# A nanobody against a bacterial anti-sigma factor antagonist

Target, the anti-sigma factor antagonist: MNFEQEKKGDVIFITLPGETFEAAMVETFNRTIAPVIEENAFVVFDLSNIRFLDSMGCGTLVACQKKINEKGGKMGLCCAQKQVKAVFQLIGFSQLFDVFDTRKEALTGYS

Starting binder, a nanobody: QVQLVESGGGLVQPGGSLRLSCAASGSIFGYNIAGWYRQAPGKQRELVAHIFFGDFTIYADSVKGRFTISRDNAKNTVYLQMNSLKPEDTAVYYCNEISDDGLRERIGPEEPYTSWGQGTQVTVSS

Predicted complex (target, then binder):
């Protein structure tokens, strides 16, 4: 499982692999992200590949945000597809997270 | 098929406390996302809190530090403890449950599959 990473300025963009983010991914995600959040204050997850998240996937993103915030950083989400944005409105993510349409918006928002 | 019934609302003075309950029939809150929303007159329904698998929680900024969401899976019940209530908290409070099936059905223009209660009124006034 490979999480593509690209640093632009002070922001690290991490592409979630595959088309789904659900229970089976949670342990690998947490293990992979741990060193990233230690080394980077601004973390943006690129959801462009993701068509679906289950409740465990959603909760994992919330837990990740709490960890980043505890270290004084910020977590954003970007590039979500239409159906994923609809889920974000339903569960309140758009009210509580930095949700950007594009990577460019995220760079501007975290500059 | 799931019925959600809110209770515990009422009239309370500023600074007071209330505990809302949401009992579910035929559902399992443990894996689903459960939450509380509120709607004041003339306003849109807004998120108050969600509780996720593993008991991770989200709170609206306006209620952080004052409200606590929790659940008891053995009783199939979700709670909202509301402390230090303000007049601005006056609203109808709704609980909801979002199942994994509801999350998966997000491919069309239709509303997501979720379960909502009928609401309980909370009024904070002197």
């Amino acid at each position: 499982m490979n999480f593509e990473q690209e640093k632009k300025g002070d922001v690290i963009f991490i592409t979630l692999p595959g088309e789904t983010f659900e229970a089976a991914m949670v342990e690998t995600f947490n293990r992979t992200i741990a060193p990233v959040i230690e080394e980077n204050a601004f973390v943006v997850f690129d959801l462009s590949n993701i068509r679906f998240l289950d409740s465990m996937g959603c909760g994992t993103l919330v837990a990740c945000q709490k960890k980043i915030n505890e270290k004084g950083g910020k977590m954003g989400l970007c590039c979500a597809q239409k159906q994923v944005k609809a889920v974000f409105q339903l569960i309140g993510f758009s009210q509580l997270f930095d949700v950007f349409d594009t990577r460019k918006e995220a760079l501007t928002g975290y500059s | 098929q799931v019925q959600l019934v809110e209770s515990g609302g009422g009239l309370v003075q500023p600074g007071g406390s209330l505990r809302l309950s949401c009992a579910a029939s035929g559902s399992i809150f443990g894996y689903n996302i459960a939450g509380w929303y509120r709607q004041a007159p003339g306003k849109q329904r807004e998120l108050v809190a969600h509780i996720f698998f593993g008991d991770f929680t989200i709170y609206a900024d306006s209620v952080k530090g004052r409200f606590t969401i929790s659940r008891d899976n053995a009783k199939n019940t979700v709670y909202l403890q509301m402390n230090s209530l303000k007049p601005e908290d006056t609203a109808v409070y709704y609980c909801n449950e979002i199942s994994d099936d509801g999350l998966r059905e997000r491919i069309g223009p239709e509303e997501p599959y979720t379960s909502w209660g009928q609401g309980t009124q909370v009024t904070v006034s002197s």

The site spans helical target residues, including Ser55, Met56, Val62, Leu90 and Ile91, and loop residues such as Glu22, Phe52 and Asp54. Nanobody numbering is sequential, not Kabat or IMGT. All structures and binding effects here are computed, not measured. Every mutation is in the binder and is made on the incumbent, the best design so far.

Variant 1. Would Arg106Lys tighten or loosen the grip on the target? Prediction: neither, likely. In CDR3, arginine rests against target Ala86 and Val87, whereas lysine finds no lasting partner. Those contacts seem to contribute little, and the starting design remains the incumbent.

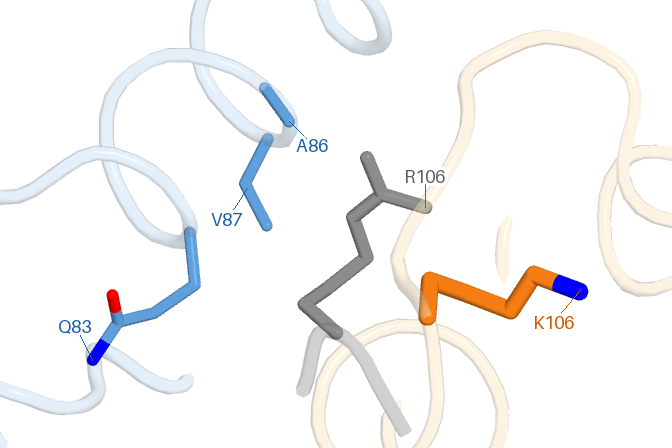
Arg106Lys near target Gln83, Ala86 and Val87, with the old side chain gray, the new one orange and target residues blue. In every panel, a dashed line is a polar contact in that particular model; only those that persist from model to model count as bonds in the text.

Variant 2. Does Tyr31Leu show enhanced affinity over the incumbent? Prediction: no, comparable. This CDR1 position keeps its hydrogen bond to target Ser55, which uses the binder's backbone. Leucine adds packing on target Met56, perhaps offset by binder Leu103 losing target Val87. Tyr31 stays.

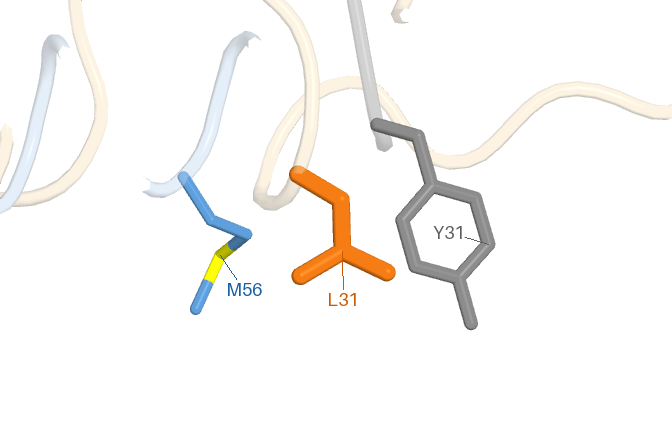
Tyr31Leu beside target Met56.

Variant 3. Is binding to the target enhanced by Tyr59Phe? Prediction: no, essentially unaltered. Either ring at this CDR2 position only grazes target Leu96, so the hydroxyl appears unimportant. Tyr59 stays.

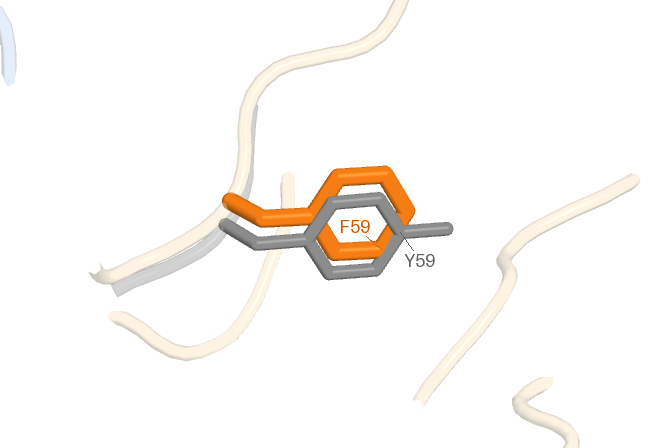
Tyr59Phe, with no target residue near enough to draw.

Variant 4. What happens to binding when the binder carries Leu103Phe/Arg104Gln/Arg106His? Prediction: binding probably deteriorates. In the incumbent's CDR3, Leu103 lies against target Phe52, Asp54, Ser55 and Val87, and Arg104 forms a salt bridge with target Glu22. Glutamine lacks the charge for that bridge, but the variant cannot be docked reliably, so the cause is uncertain. All three mutations are dropped.

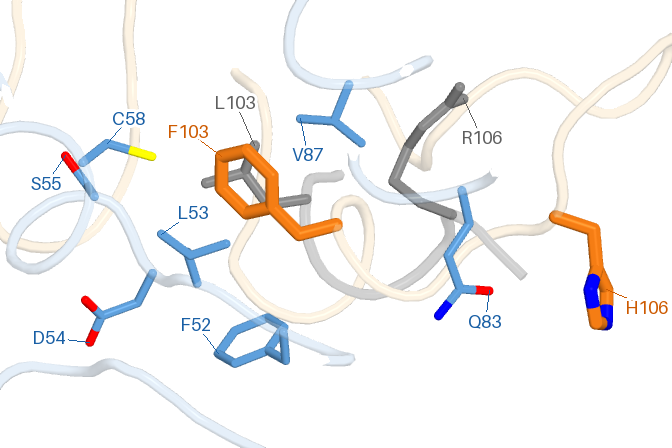
Leu103Phe and Arg106His near target Phe52, Asp54, Ser55, Gln83 and Val87.

Variant 5. Determine whether Gly54Tyr retains, exceeds or falls short of the incumbent's binding. Prediction: it retains it. The CDR2 glycine has no stable contact, and tyrosine merely brushes target Met56, apparently burying too little to matter. Gly54 stays.

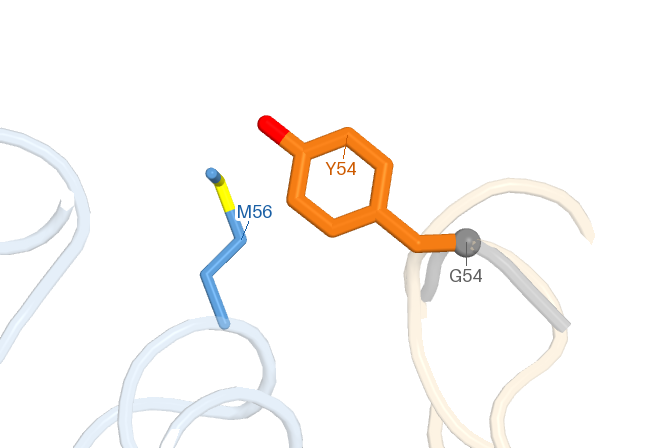
Gly54Tyr beside target Met56.

Variant 6. Would Phe52Leu tighten or loosen the grip? Prediction: tighten it. The CDR2 phenylalanine touches target Cys58, Gly59, Val62 and Phe93; leucine keeps only Cys58. However, binder Phe56 takes over target Val62 from Ile58, which gains target Gly92, and binder Tyr113 reaches target Leu90. A smaller hydrophobic side chain may let its neighbours settle better. This becomes the incumbent.

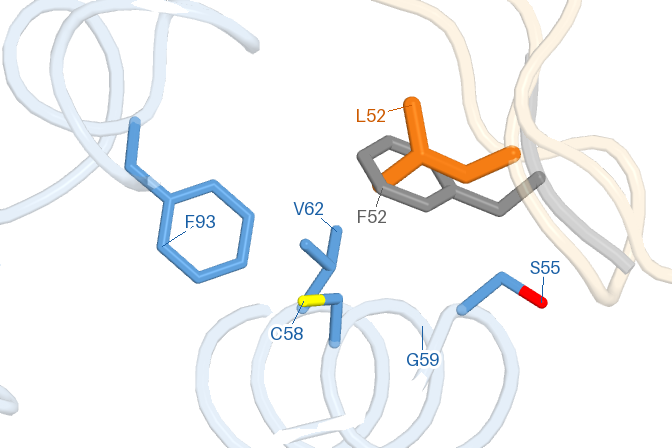
Phe52Leu among target Cys58, Gly59, Val62 and Phe93.

Variant 7. Does Phe53Pro/Asp100Asn/Gly102Ala show enhanced affinity over the incumbent? Prediction: yes, enhanced. In CDR2, proline keeps phenylalanine's contact with target Met56 and adds Ser55. In CDR3, asparagine preserves aspartate's hydrogen bonds to target Ser55 while removing a negative charge beside target Asp54; position 102 has no steady contact either way. Relief of repulsion is plausible, though no mutation is isolated. All three are carried forward.

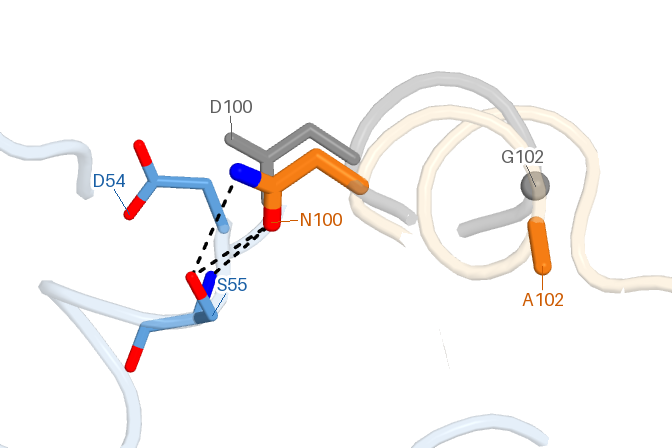
Asp100Asn and Gly102Ala near target Asp54 and Ser55.

Variant 8. Is binding enhanced by His50Tyr/Phe56Tyr/Arg106Tyr? Prediction: no, diminished. Tyr56 adds target Gly59, and Tyr106 trades target Gln83 for Ala86, Val87 and Leu90. But CDR2's Tyr50 loses histidine's hydrogen bond to the target Ile91 backbone, and framework Tyr37 loses its bond to the target Leu90 backbone. The added packing may not repay such losses, although blame cannot be assigned. The incumbent stands.

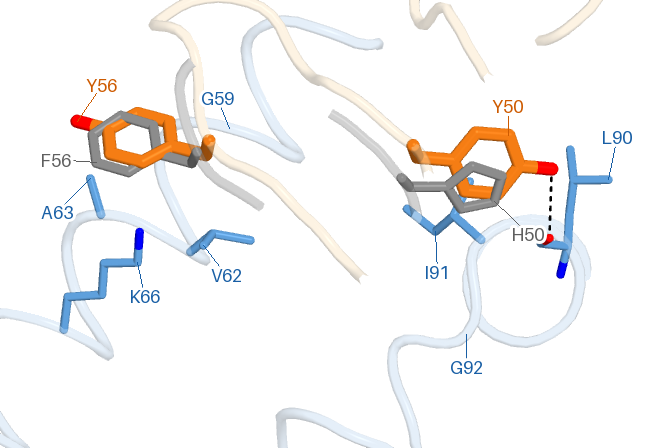
Phe56Tyr and His50Tyr near target Gly59, Val62, Ala63 and Ile91.

Variant 9. What happens to binding with Ser99Thr? Prediction: binding probably improves. Neither CDR3 residue holds a target contact, and binder Tyr37 loses its hydrogen bond to target Leu90, so contacts do not explain the gain. Branched threonine might steady the loop. Thr99 is adopted.

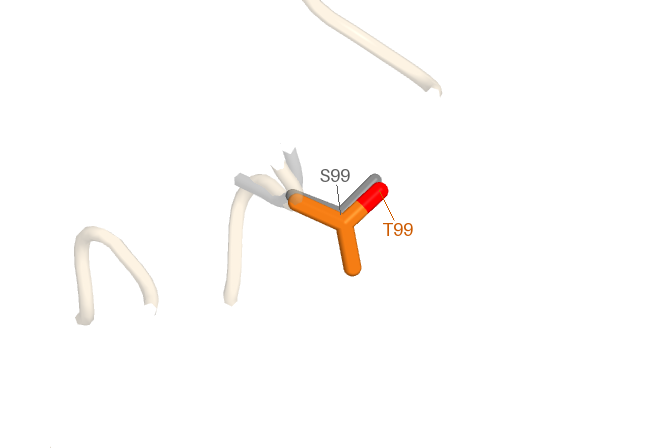
Ser99Thr, with no target residue close enough to show.

Variant 10. Determine whether Pro53Trp/Asp55Gly/Ile107Ala retains, exceeds or falls short of the incumbent's binding. Prediction: it falls short. Tryptophan keeps target Met56 but gives up proline's contact with Ser55. Binder position 55 makes no stable contact before or after, and Ala107 just skims target Gln83. Losing proline and adding glycine could loosen CDR2, but the effects are not separable. The variant is set aside.

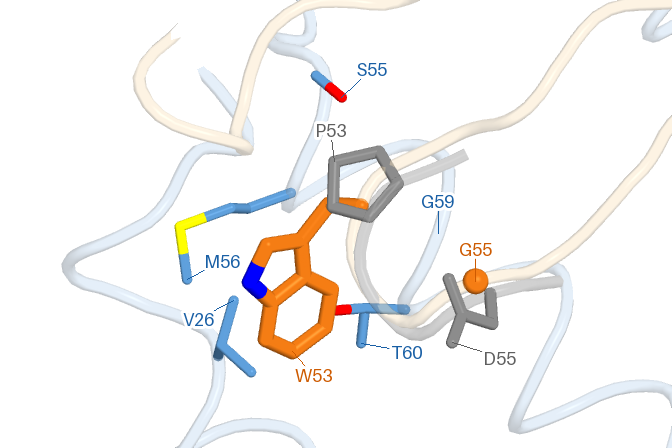
Pro53Trp and Asp55Gly near target Ser55, Met56 and Gly59.

Variant 11. Would Phe29Pro/Arg106Ala/Ile107Ala tighten or loosen the grip? Prediction: tighten it. None of the three outgoing residues has a steady contact in the incumbent, nor does Pro29 in CDR1. Ala106 lightly touches target Gln83, Ala86, Val87 and Leu90, while Ala107 sits against Gln83. Short side chains may let CDR3 approach this helix, though Ile107Ala also occurs in variant 10 and earns no individual credit. All three are kept.

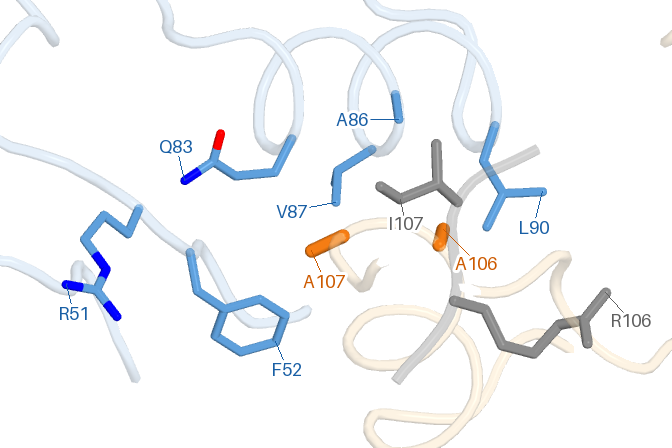
Arg106Ala and Ile107Ala near target Gln83, Ala86, Val87 and Leu90.

Variant 12. Does Ile33Met/His50Met/Ile58Phe show enhanced affinity over the incumbent? Prediction: no, greatly diminished. Met33 in CDR1 adds target Cys58, but Met50 cannot supply histidine's hydrogen bond to the target Ile91 backbone, which binder Tyr37 picks up. In CDR2, Phe58 keeps target Gln95 and Leu96 while losing isoleucine's contacts with Gly92 and Phe93. Binder Phe56 also leaves target Val62 and Lys66, suggesting a poorer fit across CDR2. Nothing is carried forward.

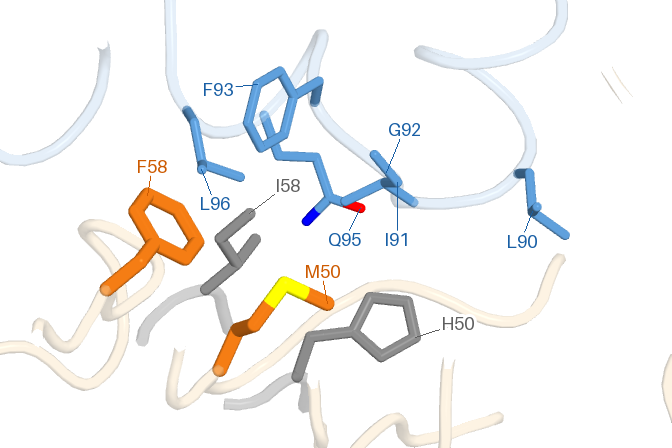
Ile58Phe and His50Met near target Ile91, Gly92, Phe93, Gln95 and Leu96.

Variant 13. Is binding enhanced by Thr114Ile? Prediction: yes, enhanced. The incumbent's CDR3 threonine has no lasting contact, whereas isoleucine meets target Leu90, and binder Tyr37 regains its hydrogen bond to that residue's backbone. A nonpolar side chain plausibly suits this leucine neighbour. Ile114 joins the incumbent.

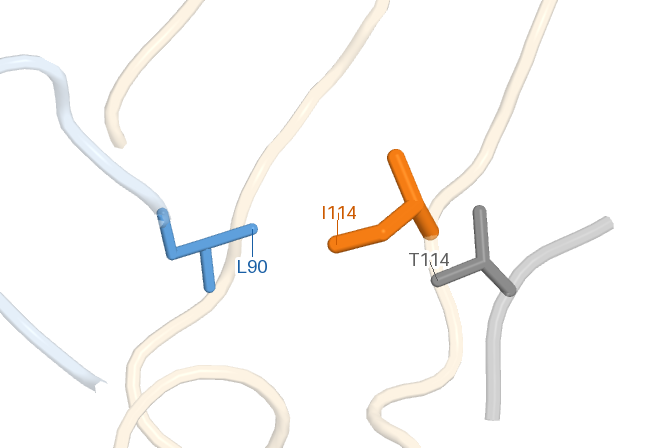
Thr114Ile beside target Leu90.

Variant 14. What happens to binding with Pro109Gly? Prediction: binding probably improves. Neither CDR3 residue engages the target steadily, and binder Ile114 loses target Leu90, so that contact seems dispensable. The contacts leave the gain unexplained; glycine may permit a more comfortable loop shape. Gly109 is kept.

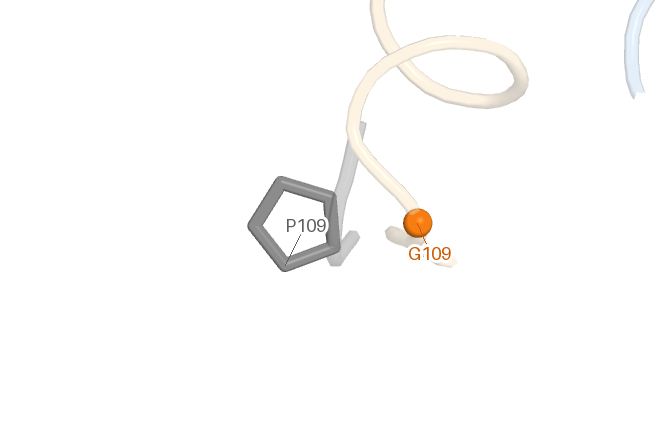
Pro109Gly, with no target residue within drawing range.

Variant 15. Determine whether Asn100Arg retains, exceeds or falls short of the incumbent's binding. Prediction: it falls short. Arginine forms a salt bridge with target Glu22 but forfeits asparagine's hydrogen bonds to the backbone and side chain of target Ser55. Those short-range bonds appear more valuable than the new charge pair. Asn100 stays.

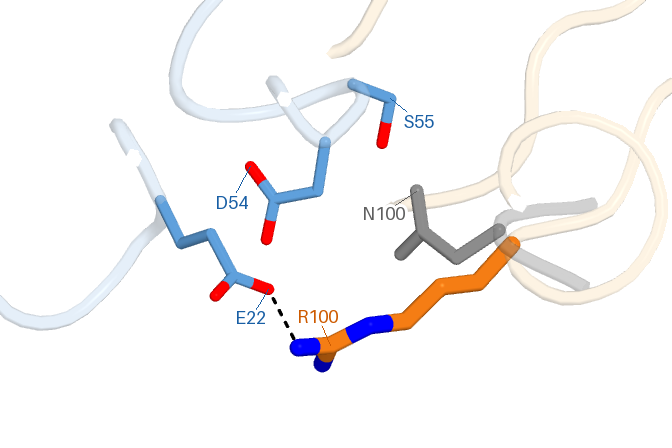
Asn100Arg near target Glu22, Asp54 and Ser55.

Variant 16. Would Ile58Tyr/Tyr59Thr/Ala107Tyr tighten or loosen the grip? Prediction: loosen it considerably. Tyr107 reaches widely, touching target Arg51, Phe52, Leu53, Val84 and Val87 and hydrogen bonding to the Leu53 backbone. Yet Tyr58 gains target Val62 while losing Gly92, Phe93 and Gln95, and Thr59 gives up a faint touch on Gln95. As in variant 12, a ring at binder position 58 accompanies a large predicted loss, though neither variant isolates it. The incumbent stands.

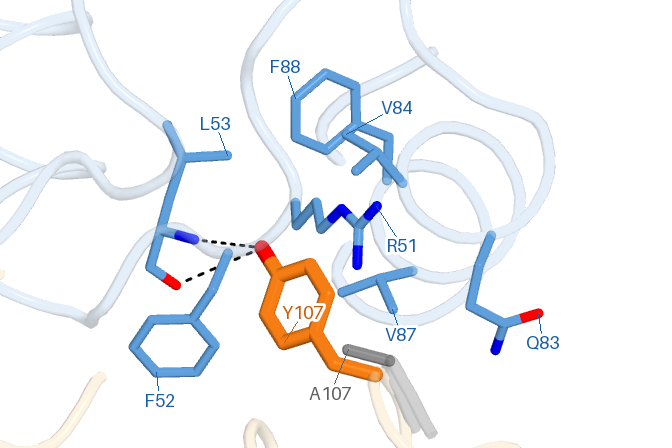
Ala107Tyr among target Arg51, Phe52, Leu53, Val84 and Val87.

The best design is variant 14, predicted to bind far better than the start, with a confidently modelled interface. It carries Phe29Pro/Phe52Leu/Phe53Pro/Ser99Thr/Asp100Asn/Gly102Ala/Arg106Ala/Ile107Ala/Pro109Gly/Thr114Ile.

Final binder: QVQLVESGGGLVQPGGSLRLSCAASGSIPGYNIAGWYRQAPGKQRELVAHILPGDFTIYADSVKGRFTISRDNAKNTVYLQMNSLKPEDTAVYYCNEITNDALREAAGGEEPYISWGQGTQVTVSS

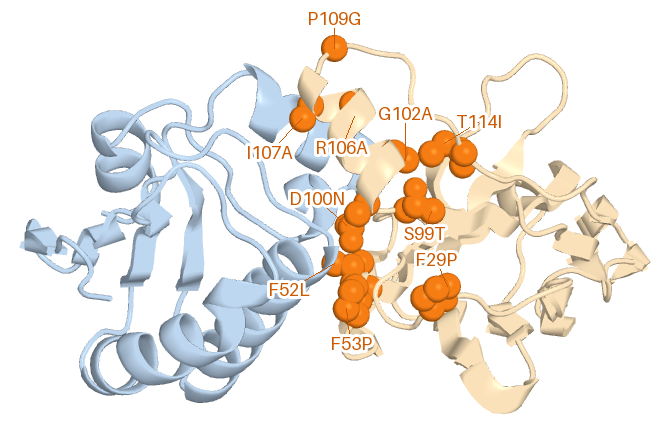
The whole final complex, with the target pale blue, the binder pale orange and side chains that differ from the start as orange spheres.

What does this target want from a binder? Around target Ser55, the predictions favor hydrogen bonds from the binder's Tyr31 backbone and a neutral Asn100, with Pro53 alongside. Along target Cys58 to Ala63, they favor hydrophobic cover from binder Leu52 and Phe56. Against target Ile91 to Leu96, they favor the hydrogen bond of binder His50 and the branched aliphatic side chain of Ile58.

In CDR3, the preferred design keeps Leu103 on target Phe52, Arg104 paired with target Glu22 and Ile98 on target Leu90. It also has alanines at 106 and 107, and benefits in the models from Thr99, Gly109 and Ile114, which end without steady target contacts.

The predictions discourage arginine at binder position 100 and phenylalanine at 52. Less firmly, since these changes come in groups, they argue against aspartate at 100, rings at 58, and replacing His50, Leu103 or Arg104. Extra contacts from bulky side chains do not by themselves bring better predicted binding.